Q: The target is SufBD protein from Eisenbergiella massiliensis, possibly one domain of it, and the binder is a nanobody. Residues are numbered straight along each chain.
Target sequence: MKITEEYIREQIQLLYSKDSNTGYAALKELQDASHEDCMVYTHLNEFFDMLENKNSFVRTRGLVLIAENAIWDEKGIIDRFFDSYLQHITDEKPITARQCIKLLPTIAKHKPELIKRMTETLRSADLSCYKESMQPLVKKDIEEALAQIQE
Starting nanobody, the first parent: EVQLVESGGGLVQPGGSLRLSCAASGVTGSIIIVGWFRQAPGKGREFVATHMSYKSSYRTNYADSVKGRFTISRDNAGNSVYLQMNSLRAEDTAVYYCLFRALRNGNPRDAYSYWGQGTQVTVSS

A model of the two together, with the target as the first chain:
Amino acid sequence: MKITEEYIREQIQLLYSKDSNTGYAALKELQDASHEDCMVYTHLNEFFDMLENKNSFVRTRGLVLIAENAIWDEKGIIDRFFDSYLQHITDEKPITARQCIKLLPTIAKHKPELIKRMTETLRSADLSCYKESMQPLVKKDIEEALAQIQE
Amino acid sequence: EVQLVESGGGLVQPGGSLRLSCAASGVTGSIIIVGWFRQAPGKGREFVATHMSYKSSYRTNYADSVKGRFTISRDNAGNSVYLQMNSLRAEDTAVYYCLFRALRNGNPRDAYSYWGQGTQVTVSS
């Protein structure tokens, strides 16, 4: 079946679903489409808008789709709005922060010009906002991301 | 080993023209994006012009600030990209970087981006 712009717009609307299974299924469809073609990329600005959502699952889905479309970013939208992405390294929800950190190597692969900024932000991240039990987990994720970016 | 070499920068008066060139060597795979970005002192690298060629998608994009003044082109072999810059303004002063993005073995999951070292363009009286 050929993926259409209408189908992609339908899946994007489902990313806002309160039902986590529905949101996850839509994310997987859009990731698969992003691995094949640049059709999902045309919605990159909306994925940056999702990073401001009160729902941490919506923010996480936005972070994933931005990273998955870095290969297609012919207009440098990621470069221009990268501060908005990087602030989620210390997202208020530690699970979302950990996803953001783990996604940075994917962006680095396609955007070597952003490596300096992402590594500086990773190294300077203030984890004192998280519970003491979470701080070592986020710190480990940062160390792993830095290692992958430098590979 | 991949190398991208920019040339054609320099000092020019407002209203003048420059032609930037970028020659790529060692790039393997299918080149899907070529283009130019620029970076002024104290600012981030910004999009200037790109050309995408992937499957049936063929498109050229320009930043609004350069539309009608700048033209991107590439040679028939696809290993060189050019930026013709006309009607230059002081705000065009920046280091200009060329970009090549290629797919290894035609696989979108295995793409690489290569940047040149940059060439300085200075527009001043």
Every structure and every effect on binding here is computed, presumably a reasonable guess, and none of it is measured. What does I33H do, in CDR1?

A: By the score, I33H is far inferior to the parent, which stays as it is. In the parent, the binder's I33 packs on the target's W72 and E74. With H33 the prediction settles on no reliable placement, so no new contacts can be read. One inference is that histidine, more polar than isoleucine, is a poorer partner for the greasy face of W72.

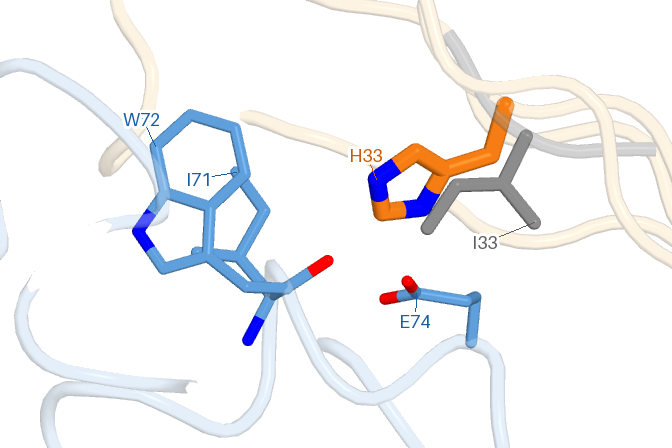
Close-up of I33H, with the old side chain gray, the new one orange and the target's I71, W72 and E74 blue. In every panel, a dashed line is a polar contact in that particular model; some don't hold up in repeat predictions, and the text doesn't count them.

Q: From the same parent, A111Q in CDR3?

A: This variant is also far inferior by the score, and the parent is kept. The binder's A111 packs on the target's I71, and its backbone hydrogen-bonds to H110. Q111 has no trustworthy placement. Glutamine is much larger than alanine, so crowding against the target is a likely reason, though only an inferred one.

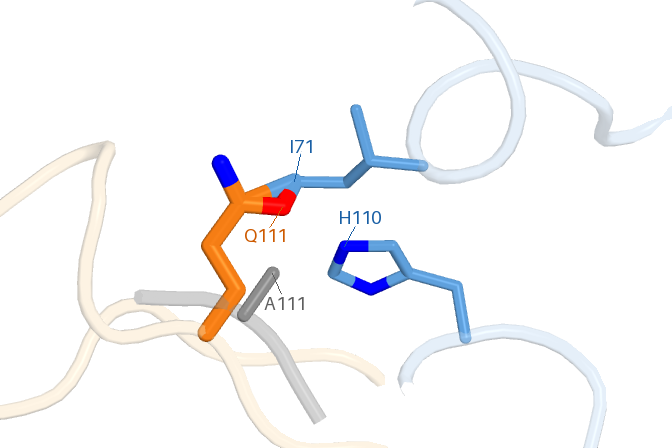
Close-up of A111Q beside the target's I71 and H110.

Q: What about K55R + A111F, one replacement in CDR2 and one in CDR3?

A: The pair is far inferior by the score, so neither replacement is carried forward. In the parent, K55's side chain hydrogen-bonds to the backbone of the target's E36, while A111 makes the contacts already described. The pair's modelled interface is too uncertain to interpret. Phenylalanine is far bulkier than alanine, which may matter here as it may for glutamine, but the two replacements are not separated.

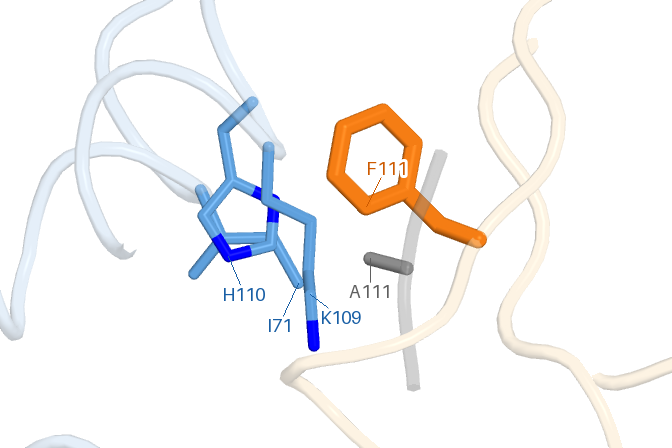
Close-up of A111F beside the target's I71, K109 and H110.

Q: And N107R, in CDR3?

A: N107R comes out level with the parent by the score, and the parent is retained. Neither N107 nor R107 holds a steady contact with the target. Elsewhere, the binder's I33 no longer packs on the target's W72, nor R59 on E74, yet the score hardly registers these losses. The simplest inference is that a side chain pointing away from the target has little to offer, even with a new charge.

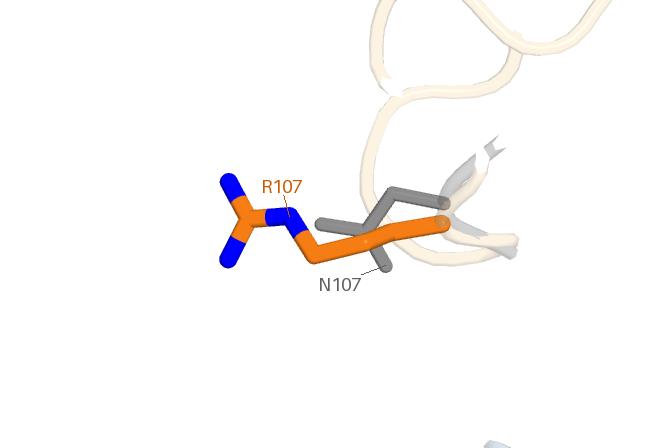
Close-up of N107R, with no target residue near enough to be drawn.

Q: Next, I32T + R59Y, in CDR1 and CDR2?

A: Far inferior by the score, this variant leaves the parent unchanged. I32 packs on the target's I71 and W72; R59 packs on E74 and forms a salt bridge with it. Neither new side chain can be placed with confidence. Tyrosine cannot replace arginine's positive charge opposite E74, a plausible part of the loss, but threonine may contribute too.

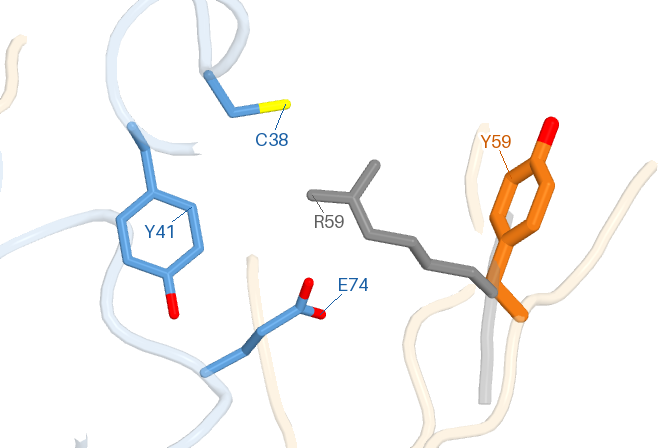
Close-up of R59Y, laid onto the earlier design's pose, with the target's C38, Y41 and E74.

Q: S57V, in CDR2?

A: S57V is superior by the score and becomes the new parent. S57 only just reaches the target's C38, whereas V57 packs against it. The binder's Y54 also gains packing on the target's D37. Valine's larger, nonpolar side chain plausibly suits C38 better than serine's small polar one.

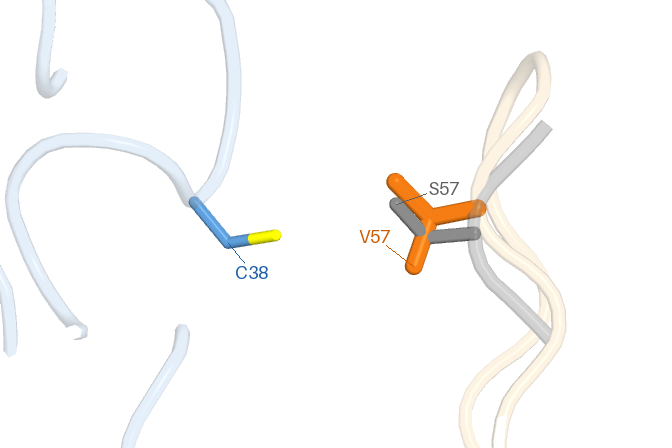
Close-up of S57V beside the target's C38.

Q: With V57 in place, what does Y54N do in CDR2?

A: It is far inferior by the score, so Y54 stays. The tyrosine's side chain hydrogen-bonds to the backbone of the target's E36 and packs on D37 and W72; N54 keeps only the packing on W72. Other binder contacts go as well: F37 on G76, T50's hydrogen bond to the backbone of E74, and P108 on W72. Asparagine is smaller and lacks an aromatic ring, which probably leaves this part of the interface underfilled.

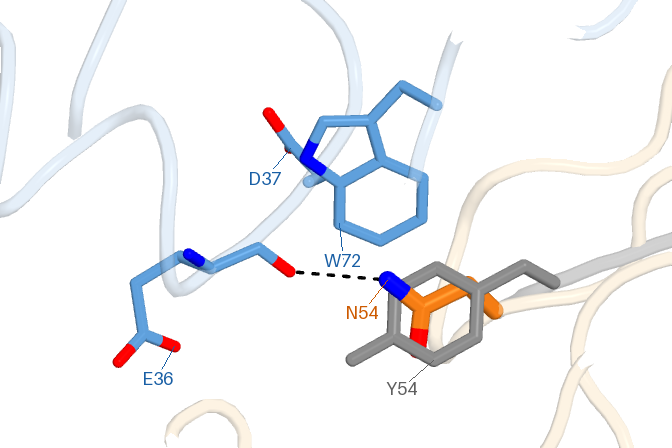
Close-up of Y54N beside the target's E36, D37 and W72.

Q: R109Y, in CDR3?

A: The variant is inferior by the score, and R109 is kept. Both side chains hydrogen-bond to the target's H35 and pack on it, and with Y109 the binder's backbone also hydrogen-bonds to K109. The listed contacts therefore do not explain the decline.

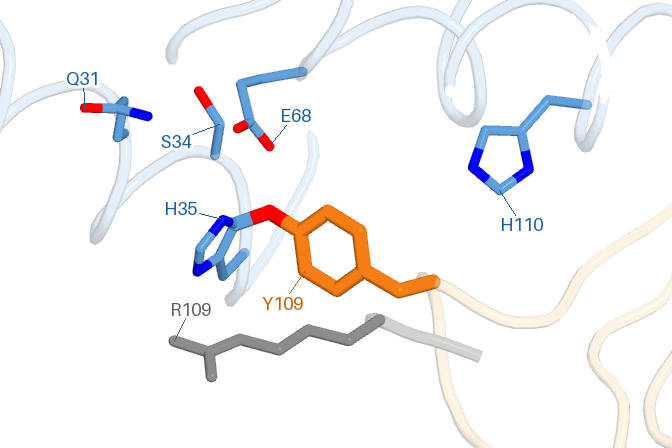
Close-up of R109Y with the target's Q31, S34, H35, E68 and H110.

Q: Y54R + R101G, joining CDR2 and CDR3?

A: By the score the pair is inferior, and the parent stands. Here the binder moves to a different pose. Y54 gives up its contacts with the target's E36, D37 and W72, while R54 packs on Y7 and forms a salt bridge with E10. R101 had packed on I71 and hydrogen-bonded to the backbone of I71 and H110, despite lying near the like-charged K111; G101 comes no closer than the edge of T22. The new salt bridge evidently does not make up for the old site, but which replacement causes the shift is unclear.

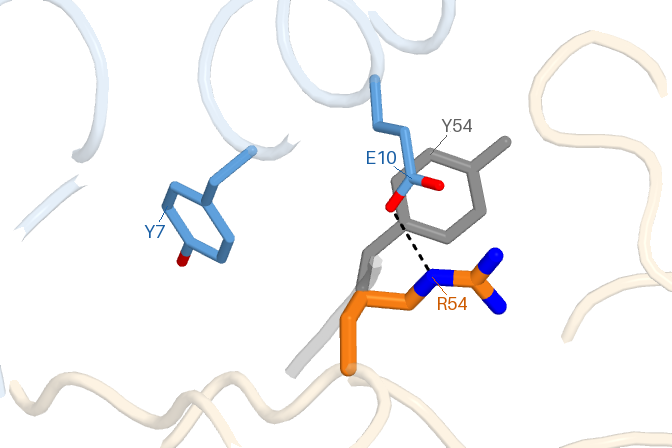
Close-up of Y54R beside the target's Y7 and E10, with the old binder laid onto the new pose.

Q: R109G + S113D, both in CDR3?

A: This one is far inferior by the score; the parent remains. R109 hydrogen-bonds to the target's H35 and packs on it, and S113's side chain hydrogen-bonds to the backbone of H110. The new contacts cannot be read reliably. Glycine has no side chain with which to replace arginine's contacts, a likely cost, though the share due to S113D is unknown.

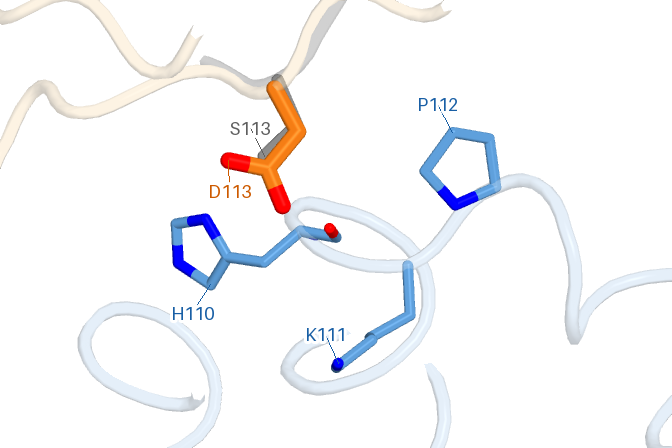
Close-up of S113D, laid onto the earlier design's pose, with the target's H110, K111 and P112.

Q: S56G + S113R, in CDR2 and CDR3?

A: Again the variant is far inferior by the score, and nothing is carried forward. S56 has no steady contact with the target, while S113 hydrogen-bonds to the backbone of the target's H110. The model gives no dependable position for either new residue. Arginine is much larger than serine and positively charged near the target's K111, so it may fit poorly, but S56G is not ruled out as a contributor.

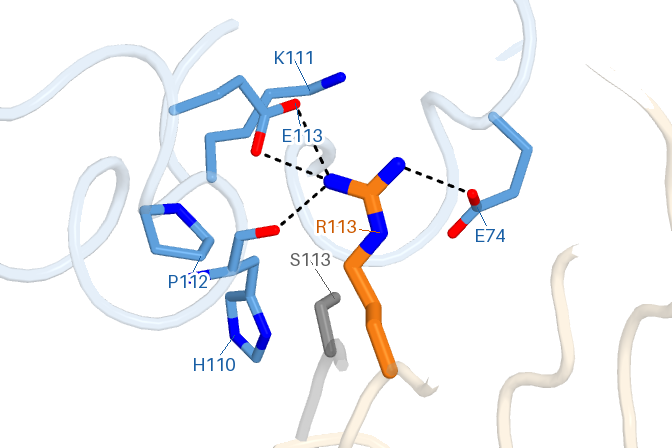
Close-up of S113R with the target's E74, H110, K111, P112 and E113.

Q: R59F + R101N, in CDR2 and CDR3?

A: The parent is kept, as this pair is far inferior by the score. R59 forms a salt bridge with the target's E74; R101 packs on I71 and hydrogen-bonds to the backbone of I71 and H110. No firm contacts emerge for F59 or N101. Phenylalanine, like tyrosine before it, has no charge to pair with E74, though the effect of R101N cannot be separated from this.

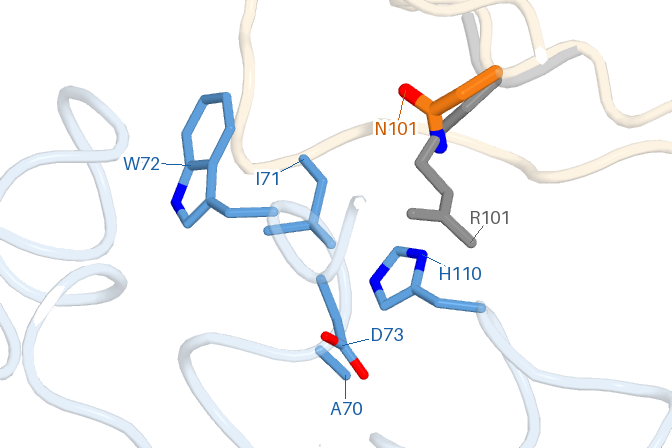
Close-up of R101N, laid onto the earlier design's pose, with the target's A70, I71, W72, D73 and H110.

Q: R101T + D110W, both in CDR3?

A: Far inferior by the score, the pair is dropped. In the parent, R101 makes its contacts with the target's I71 and H110, and D110 forms a salt bridge with K109. The variant's interface is left unresolved. Uncharged tryptophan cannot keep that salt bridge, and threonine is much shorter than arginine; either change could be responsible.

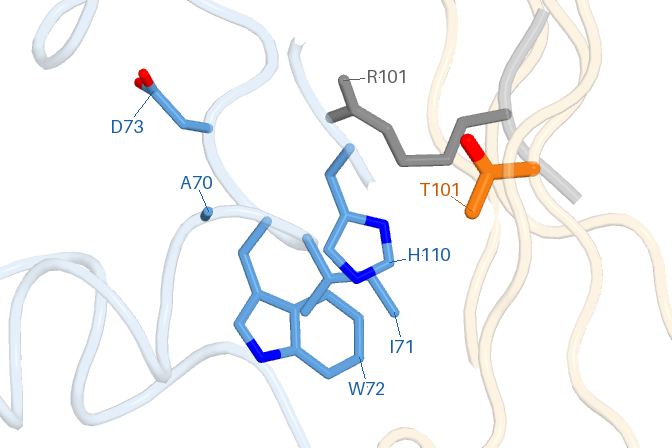
Close-up of R101T with the target's A70, I71, W72, D73 and H110.

Q: P108D + A111F, also in CDR3?

A: The score puts this variant far inferior, so P108 and A111 stay. P108 packs on the target's H35 and W72, and A111 on I71. Neither replacement has a well-defined predicted position. A charged aspartate is an unlikely match for W72, and phenylalanine again adds bulk at 111, but their effects remain joined.

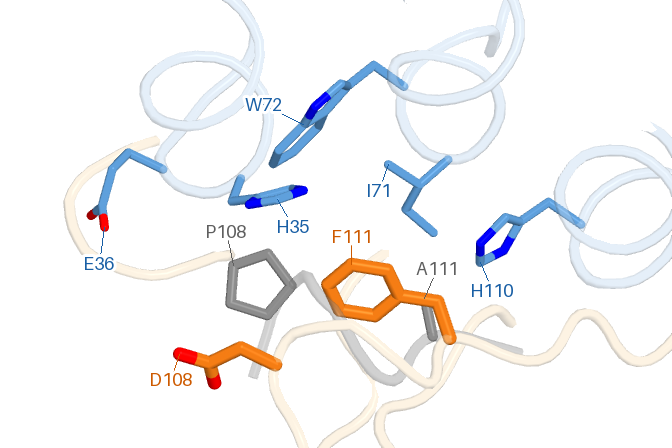
Close-up of A111F and P108D with the target's H35, E36, I71, W72 and H110.

Q: Y54H, back in CDR2?

A: It is inferior by the score, and Y54 is retained. H54 keeps the hydrogen bond to the backbone of the target's E36 and the packing on D37 and W72. The binder's K55 even gains a salt bridge with E36. These contacts give no reason for the decline.

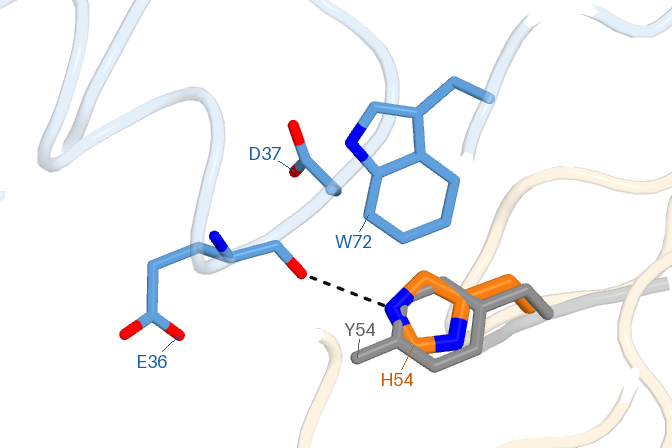
Close-up of Y54H beside the target's E36, D37 and W72.

Q: I32L + Y58S, in CDR1 and CDR2?

A: The pair is superior by the score and becomes the parent. L32 packs on the target's I71 and W72 just as I32 does, and neither Y58 nor S58 has a steady contact with the target. The one listed gain is elsewhere: the binder's S113 now packs on P112. That may help, but the contacts do not show which replacement is responsible.

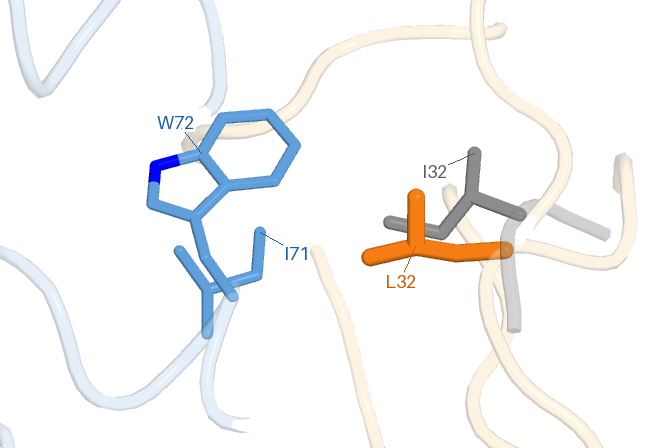
Close-up of I32L beside the target's I71 and W72.

Q: Which design is best overall, and what does it carry?

A: The best is this last parent, with S57V, I32L and Y58S. It is far superior to the start by the score, and its predicted interface is held with moderate confidence.
Final nanobody: EVQLVESGGGLVQPGGSLRLSCAASGVTGSILIVGWFRQAPGKGREFVATHMSYKSVSRTNYADSVKGRFTISRDNAGNSVYLQMNSLRAEDTAVYYCLFRALRNGNPRDAYSYWGQGTQVTVSS

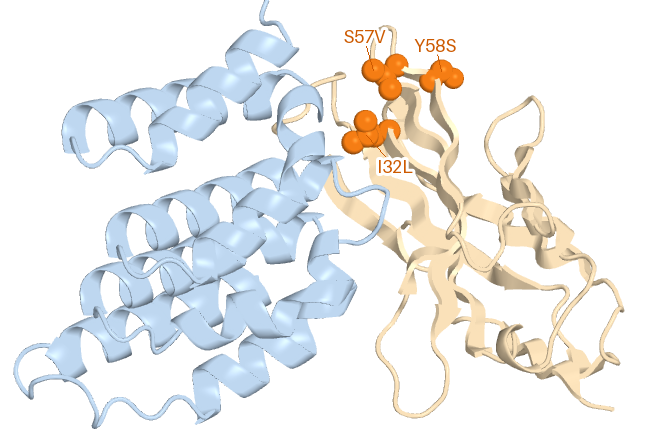
The whole final complex, target pale blue and binder pale orange, with the side chains that differ from the start as orange spheres.

Q: So what does this target want from a binder?

A: The predictions favor nonpolar side chains around the target's I71 and W72: leucine or isoleucine at 32, isoleucine at 33 and, less certainly, proline at 108. Position 54 favors tyrosine; asparagine and histidine each fall short alone. Valine at 57 suits C38.

Charge matters nearby. Arginine at 59 faces E74, and both aromatic replacements there accompany large losses, though always within pairs. Arginine at 101 and aspartate at 110 also look worth keeping, with the same doubt. At 109, arginine is favored over tyrosine, for reasons the contacts do not reveal.

Space is tight at 111, where alanine is favored: glutamine fails alone and phenylalanine fails in two pairs. Serine at 113 seems preferable to aspartate or arginine, but neither is isolated. Position 107, away from the target, tolerates arginine without benefit. The main things to avoid are bulk at 111, polar side chains at 33 and the loss of tyrosine at 54.